Researcher: The target is glutaredoxin from Abiotrophia: MEKNITVYGKPNCPHCELTKAYLKAKDIQFNYIDVTVDAAALNSIQEHGYQQLPVVSINDFESAWSGHSVPALVRLAMWDGE

The starting nanobody, numbered sequentially along its chain, is: EVQLVESGGGVVQPGGSLRLSCAASGFPLFFALTYWYRQAAGIERELIASIGLNGKANYVDSVKGRFTISRDNSENTMYLQMNSLRAEDTGLYYCAATVFLGNIGRTYWGQGTLVTVSS

This is the structural model for those sequences.
């Protein structure tokens, strides 16, 4: 099973950069969306109840979190694709 | 205190035009992502137009070519010009804005203004 990972962020967001750096260091593929120029993307994260960037979505919000979350990133890195 | 107040709604015949206004207070619109939503009876509210921080307007297909979102920073007001109105455009129209404070976005909503398109 593939992981479809999307990181929602904005410019000048250190926590967004930390989250991306973790994913890159673990060779985890992801898409990055700047919500300040993509209102539909911003609407999507807000409809799921997230206001704090970054927001990470796995498989179109089957699971997700907001903020730079080391526990969530560790869980993702250990995911076997079930 | 942040407020968004819509005005300009009303009753109009098909093919007619309306201009909605949304006056903002408590923050400059220049620094916000700005949007118009509409909600028809029995349907979830939908995003129809937006201006990002890059100043570019975006529209859903059902309103492209008929509606124009704009803003006037000197009046701290955004607008929705609605032309070629159809019965299916009837609904409650909301303006909204998102302001980022660091990495936290807060979205503010107006109370809505009613648009009725009927012959």
């Amino acid at each position: 099973m593939e992981k479809n990972i999307t990181v929602y962020g904005k410019p000048n967001c250190p926590h967004c950069e930390l989250t991306k750096a973790y994913l890159k260091a673990k060779d985890i593929q992801f898409n990055y969306i700047d919500v300040t120029v993509d209102a539909a993307a911003l609407n999507s994260i807000q409809e799921h109840g997230y206001q704090q960037l970054p927001v990470v979505s796995i498989n179109d919000f089957e699971s997700a979190w907001s903020g730079h979350s080391v526990p969530a990133l560790v869980r993702l890195a250990m995911w076997d694709g079930e | 205190e942040v407020q968004l107040v819509e005005s300009g709604g009303g009753v109009v015949q098909p093919g007619g035009s309306l201009r909605l206004s949304c006056a903002a207070s408590g923050f400059p619109l220049f620094f916000a992502l700005t949007y118009w939503y509409r909600q028809a009876a029995g349907i979830e509210r939908e995003l129809i137009a937006s201006i990002g921080l890059n100043g570019k307007a975006n529209y859903v297909d059902s309103v492209k070519g008929r509606f124009t979102i704009s803003r006037d920073n000197s009046e701290n007001t955004m607008y929705l010009q609605m032309n070629s109105l159809r019965a299916e455009d009837t609904g409650l129209y909301y303006c909204a804005a998102t302001v980022f404070l660091g990495n936290i976005g807060r979205t503010y909503w107006g109370q809505g203004t009613l648009v009725t398109v009927s012959s």

Modeller: All structures and outcomes here are computed predictions, not measurements.

Researcher: How does the mutant with F100R and I104F in the binder's CDR3 fare?

Modeller: It ranks worse than the start, our reference. Neither design is placed reliably on the target, so contacts cannot explain why.

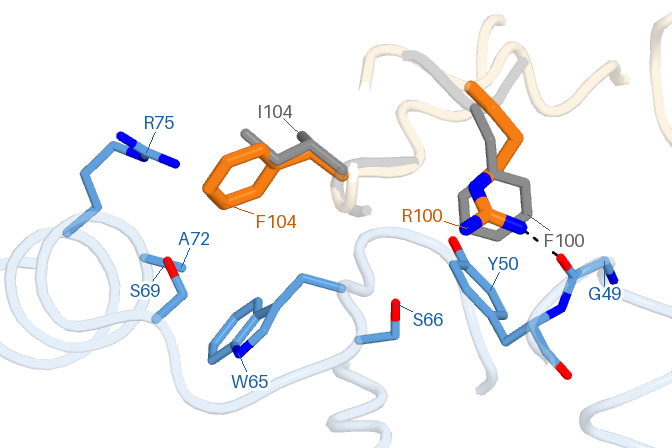
F100R and I104F, with the old binder overlaid on the new pose: old side chains gray, new ones orange, and target residues, including Tyr50 and Trp65, blue. Only one of the repeated predictions is pictured each time, with dashes for its possible hydrogen bonds; some don't hold up in repeat predictions, and the text doesn't count them.

Researcher: What about L33V in CDR1?

Modeller: Predicted binding is reduced. The pose stays uncertain with the shorter side chain.

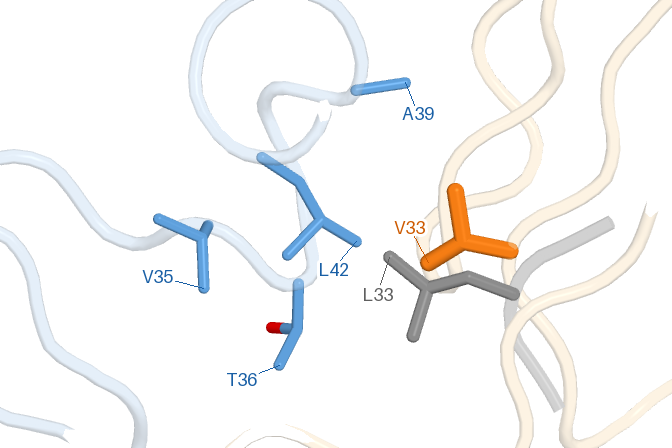
L33V with target Val35, Thr36, Ala39 and Leu42.

Researcher: And T98L in CDR3?

Modeller: It also ranks worse. Leucine removes a hydroxyl and adds bulk, but there is no dependable pose to interpret.

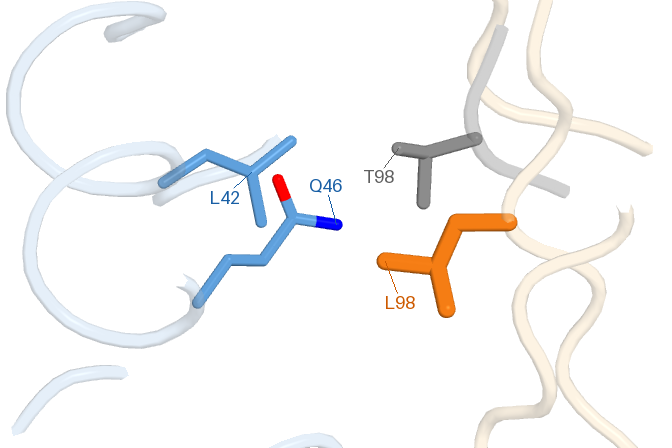
T98L with target Leu42 and Gln46.

Researcher: What does G52A do in CDR2?

Modeller: It ranks better and becomes the reference. The binder now adopts a confident pose, with the new methyl group against target Val37. Alanine may supply a small hydrophobic contact while also steadying the loop.

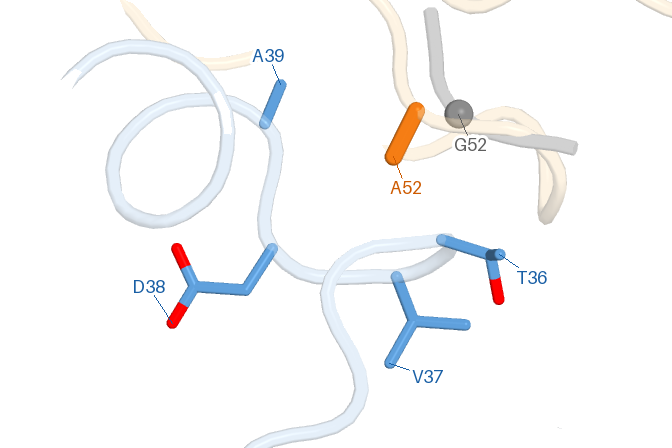
G52A with target Thr36, Val37, Asp38 and Ala39.

Researcher: How about N103G in CDR3?

Modeller: It is predicted to bind far worse. Binder Asn103 rests against target Leu53, and their backbones share a hydrogen bond. With glycine the whole pose becomes uncertain, perhaps because the loop loses side-chain support and gains flexibility.

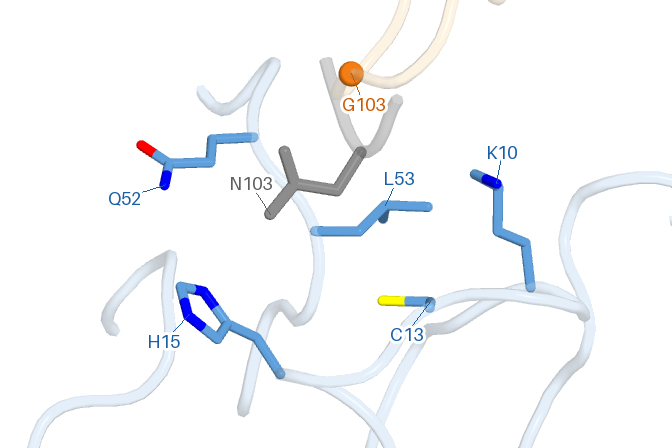
N103G overlaid on the earlier pose, with target His15, Gln52 and Leu53.

Researcher: And G105L in the same loop?

Modeller: Predicted binding is improved, making this the reference. Glycine offers only a backbone hydrogen bond with target Gln51. Leucine keeps it and nestles among target Leu42, Ile45, Gln46, Gln51 and Leu53, probably filling a largely hydrophobic hollow. Binder Tyr35 also gains contact with target Asn43, and binder Phe100 with target Thr36.

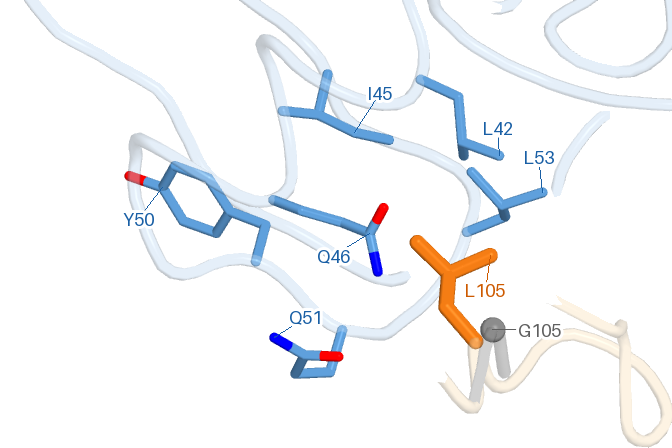
G105L with target Leu42, Ile45, Gln46, Gln51 and Leu53.

Researcher: What happens with N103F?

Modeller: It ranks worse. Phenylalanine keeps the backbone pairing with target Leu53 and leans on target Gln52. However, asparagine's side-chain hydrogen bond to the Leu53 backbone disappears, along with its packing there, and the ring apparently cannot compensate.

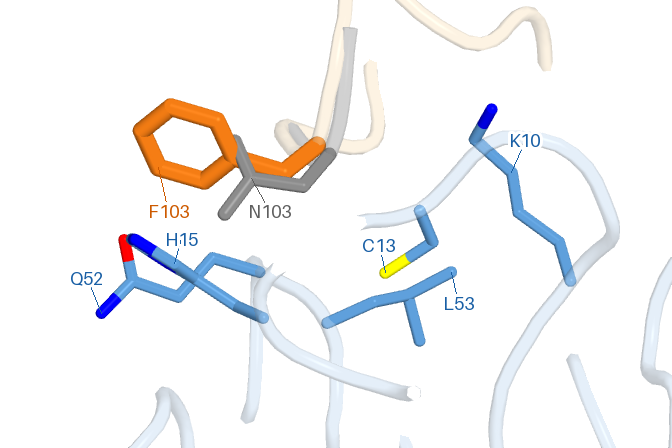
N103F with target His15, Gln52 and Leu53.

Researcher: And N103K?

Modeller: Predicted binding is reduced. Lysine retains the backbone pairing, hydrogen-bonds to target His15 and lies against both it and target Gln52. Yet it loses the same Leu53 contacts as phenylalanine. All three replacements suggest that asparagine's short amide particularly suits this stretch of target backbone.

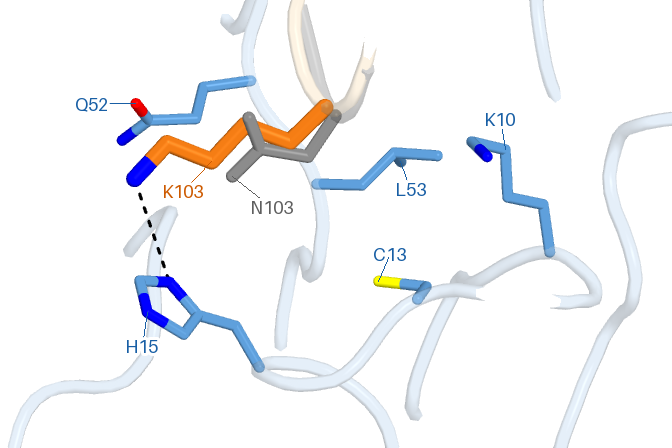
N103K with target His15, Gln52 and Leu53.

Researcher: How does N54R in CDR2 compare?

Modeller: It is predicted to bind worse. Asparagine sits against target Val37, whereas arginine only grazes Val37 and Thr36. A long, charged side chain seems poorly matched to this small, uncharged patch.

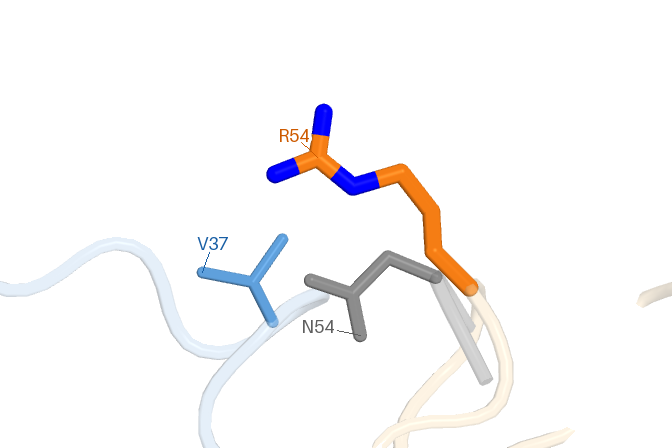
N54R with target Val37.

Researcher: What about G102R in CDR3?

Modeller: That mutant ranks worse. Both residues hydrogen-bond through their backbone to target Lys10, so the contacts don't explain it. The loop may need glycine's flexibility, or a positive charge near that lysine may be unfavorable.

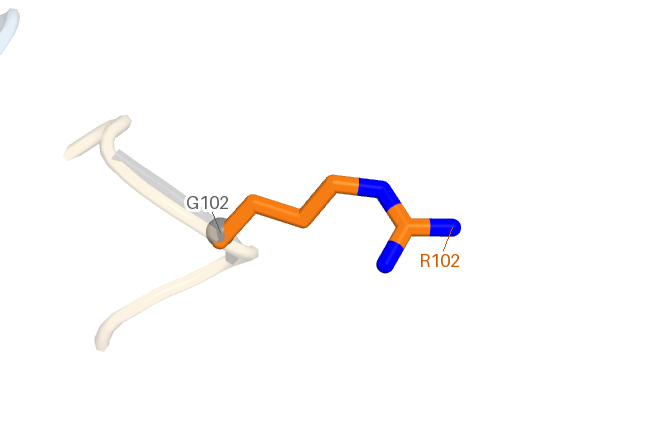
G102R, with no target residue close enough to draw.

Researcher: What does L33V do on the current reference?

Modeller: This time it ranks better, and it is carried forward. Valine keeps leucine's contacts with target Ala39 and Leu42 but drops Thr36. Binder Tyr35 also loses its hydrogen bond to target Ala39 and its packing against Asn43. Those losses don't explain the gain. Since the same change hurts the starting design, its value appears to depend on G52A, G105L or both.

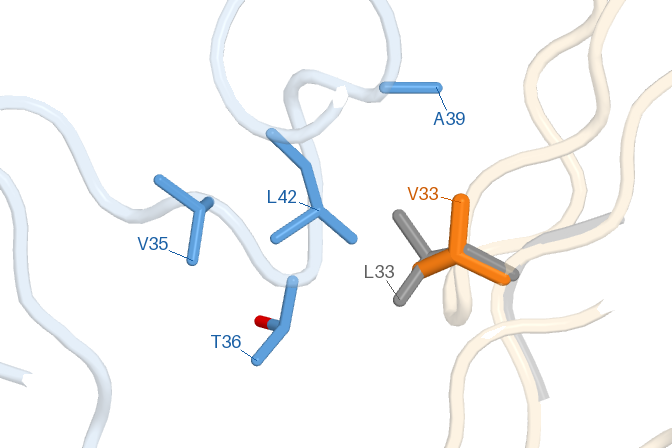
L33V with target Val35, Thr36, Ala39 and Leu42.

Researcher: And T107E in CDR3?

Modeller: Predicted binding is essentially unchanged, so the reference keeps threonine. Threonine hydrogen-bonds to target Gln46, which glutamate merely brushes. Meanwhile, binder Tyr35 gains hydrogen bonds to the backbones of target Ala39 and Asn43 and packs against the latter, possibly offsetting the loss.

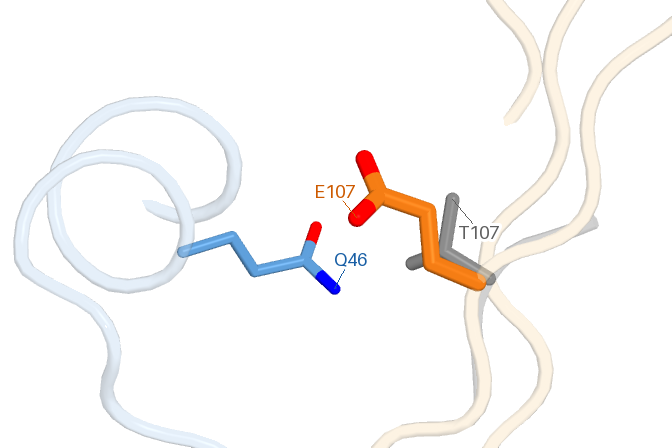
T107E with target Gln46.

Researcher: How about L53S in CDR2 together with G102W in CDR3?

Modeller: The pair ranks worse. Serine keeps binder Leu53's backbone pairing with target Thr36, but trades the packing there for another hydrogen bond. Tryptophan preserves the backbone bond to target Lys10. Lost packing or lost glycine flexibility could be responsible, and the two changes cannot be separated.

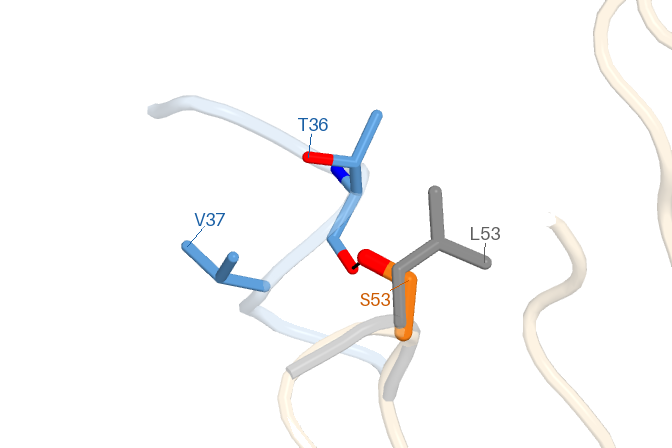
L53S with target Thr36 and Val37.

Researcher: What comes of I104P in CDR3?

Modeller: Predicted binding is greatly reduced. Isoleucine contacts target Gln52, and proline touches both Gln51 and Gln52, but its neighbors suffer. Binder Gly102 loses its bond to target Lys10, while binder Asn103 loses its backbone pairing and packing with target Leu53, touching Gln52 instead. Proline's ring probably bends the loop out of alignment.

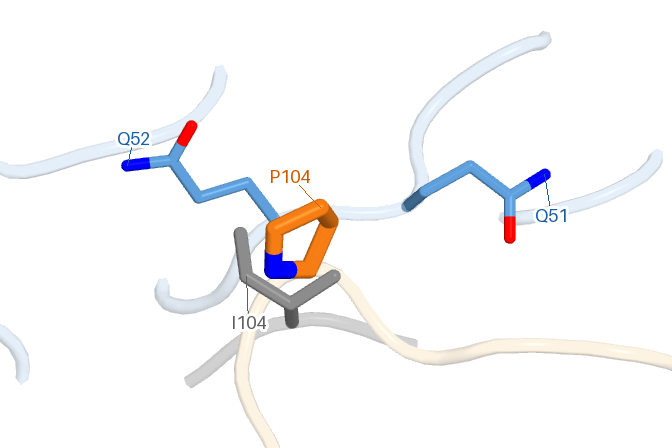
I104P with target Gln51 and Gln52.

Researcher: And T34M in CDR1 with V99R in CDR3?

Modeller: This mutant is predicted to bind better and becomes the reference. Neither position touches the target consistently, before or after. Binder Tyr35, however, gains hydrogen bonds to the backbones of target Ala39 and Asn43, plus packing against Asn43. The effect may be indirect, through loop positioning, and neither change can be credited alone.

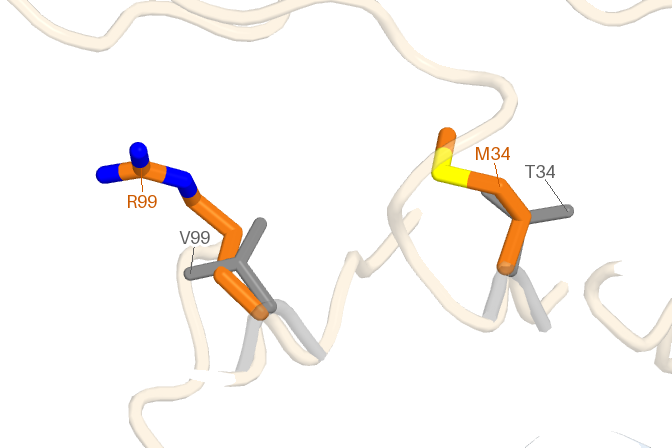
T34M and V99R, with no target residue close enough to draw.

Researcher: What does L105M do in CDR3?

Modeller: It ranks worse. Methionine occupies the same hollow and keeps the backbone bond with target Gln51, exchanging contact with target Gln46 for Gln52. Binder Tyr35 loses its bonds to the target backbone. Branched leucine may seat the binder better than flexible methionine does.

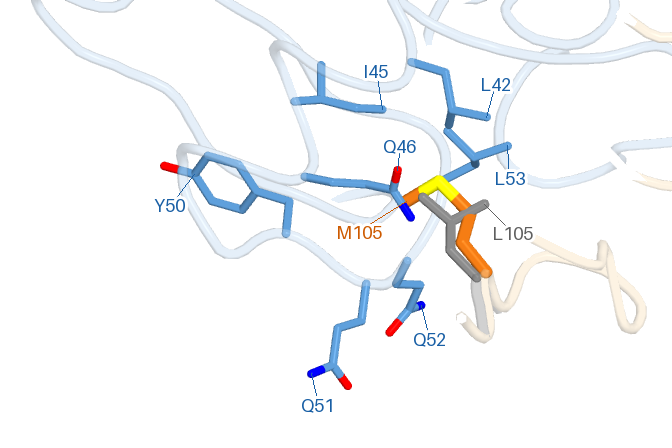
L105M with target Leu42, Ile45, Gln46, Gln51, Gln52 and Leu53.

Researcher: How does S50R in CDR2 fare?

Modeller: Predicted binding is reduced. Serine scarcely reaches target Ala39, while arginine presses against Ala39 and Ala40. Binder Tyr35 gains a hydrogen bond to target Gln46 but loses its bonds to Ala39 and Asn43 and its packing against Asn43. The bulky arginine plausibly displaces it.

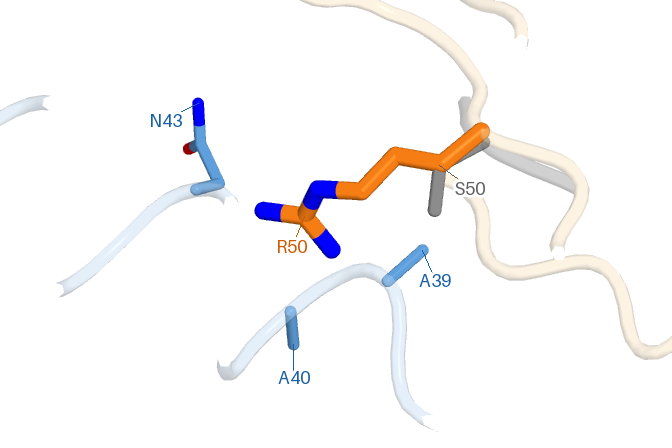
S50R with target Ala39, Ala40 and Asn43.

Researcher: Which design is best overall?

Modeller: The one carrying L33V, T34M, G52A, V99R and G105L. It ranks far better than the start and has a confidently predicted interface. Its sequence is: EVQLVESGGGVVQPGGSLRLSCAASGFPLFFAVMYWYRQAAGIERELIASIALNGKANYVDSVKGRFTISRDNSENTMYLQMNSLRAEDTGLYYCAATRFLGNILRTYWGQGTLVTVSS

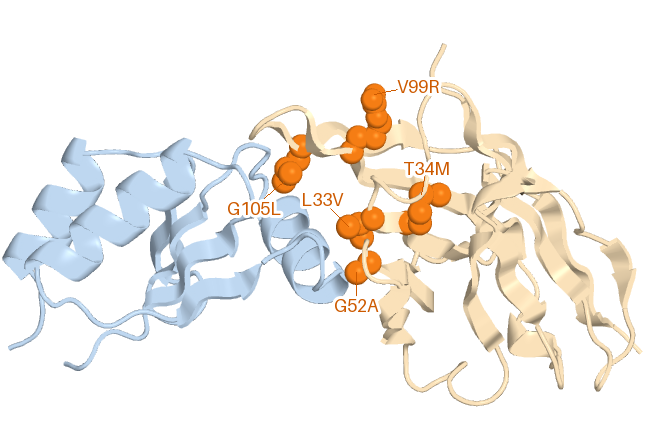
The whole final complex, with the target pale blue, the binder pale orange and side chains that differ from the start as orange spheres.

Researcher: What does this target want from a binder?

Modeller: The predictions favor a CDR3 that pairs with the target's backbone and fills the hollow beside it. Binder positions 103 and 105 bond to target Leu53 and Gln51, respectively. Asparagine suits 103, where its amide adds a hydrogen bond, and leucine suits 105, among target Leu42, Ile45 and Leu53. Binder Gly102 offers its backbone to target Lys10.

Along target Thr36 to Leu42, they favor modest side chains that fit closely: nonpolar Val33, Ala52 and probably Leu53 on the binder, with neutral Asn54. Valine's advantage appears only once the pose is established. Binder Phe100 adds aromatic packing, binder Tyr35, Tyr37 and Leu47 meet target Asn43, and binder Thr98 and Thr107 hydrogen-bond to target Gln46, though these contacts are not individually shown to be necessary. Binder Met34 and Arg99 are favored as a pair, without steady target contact.

The predictions argue against proline at binder position 104, glycine or larger residues at 103, methionine at 105, and arginine at 50, 54 or 102. They favor added bulk where it fills space while preserving the surrounding hydrogen bonds.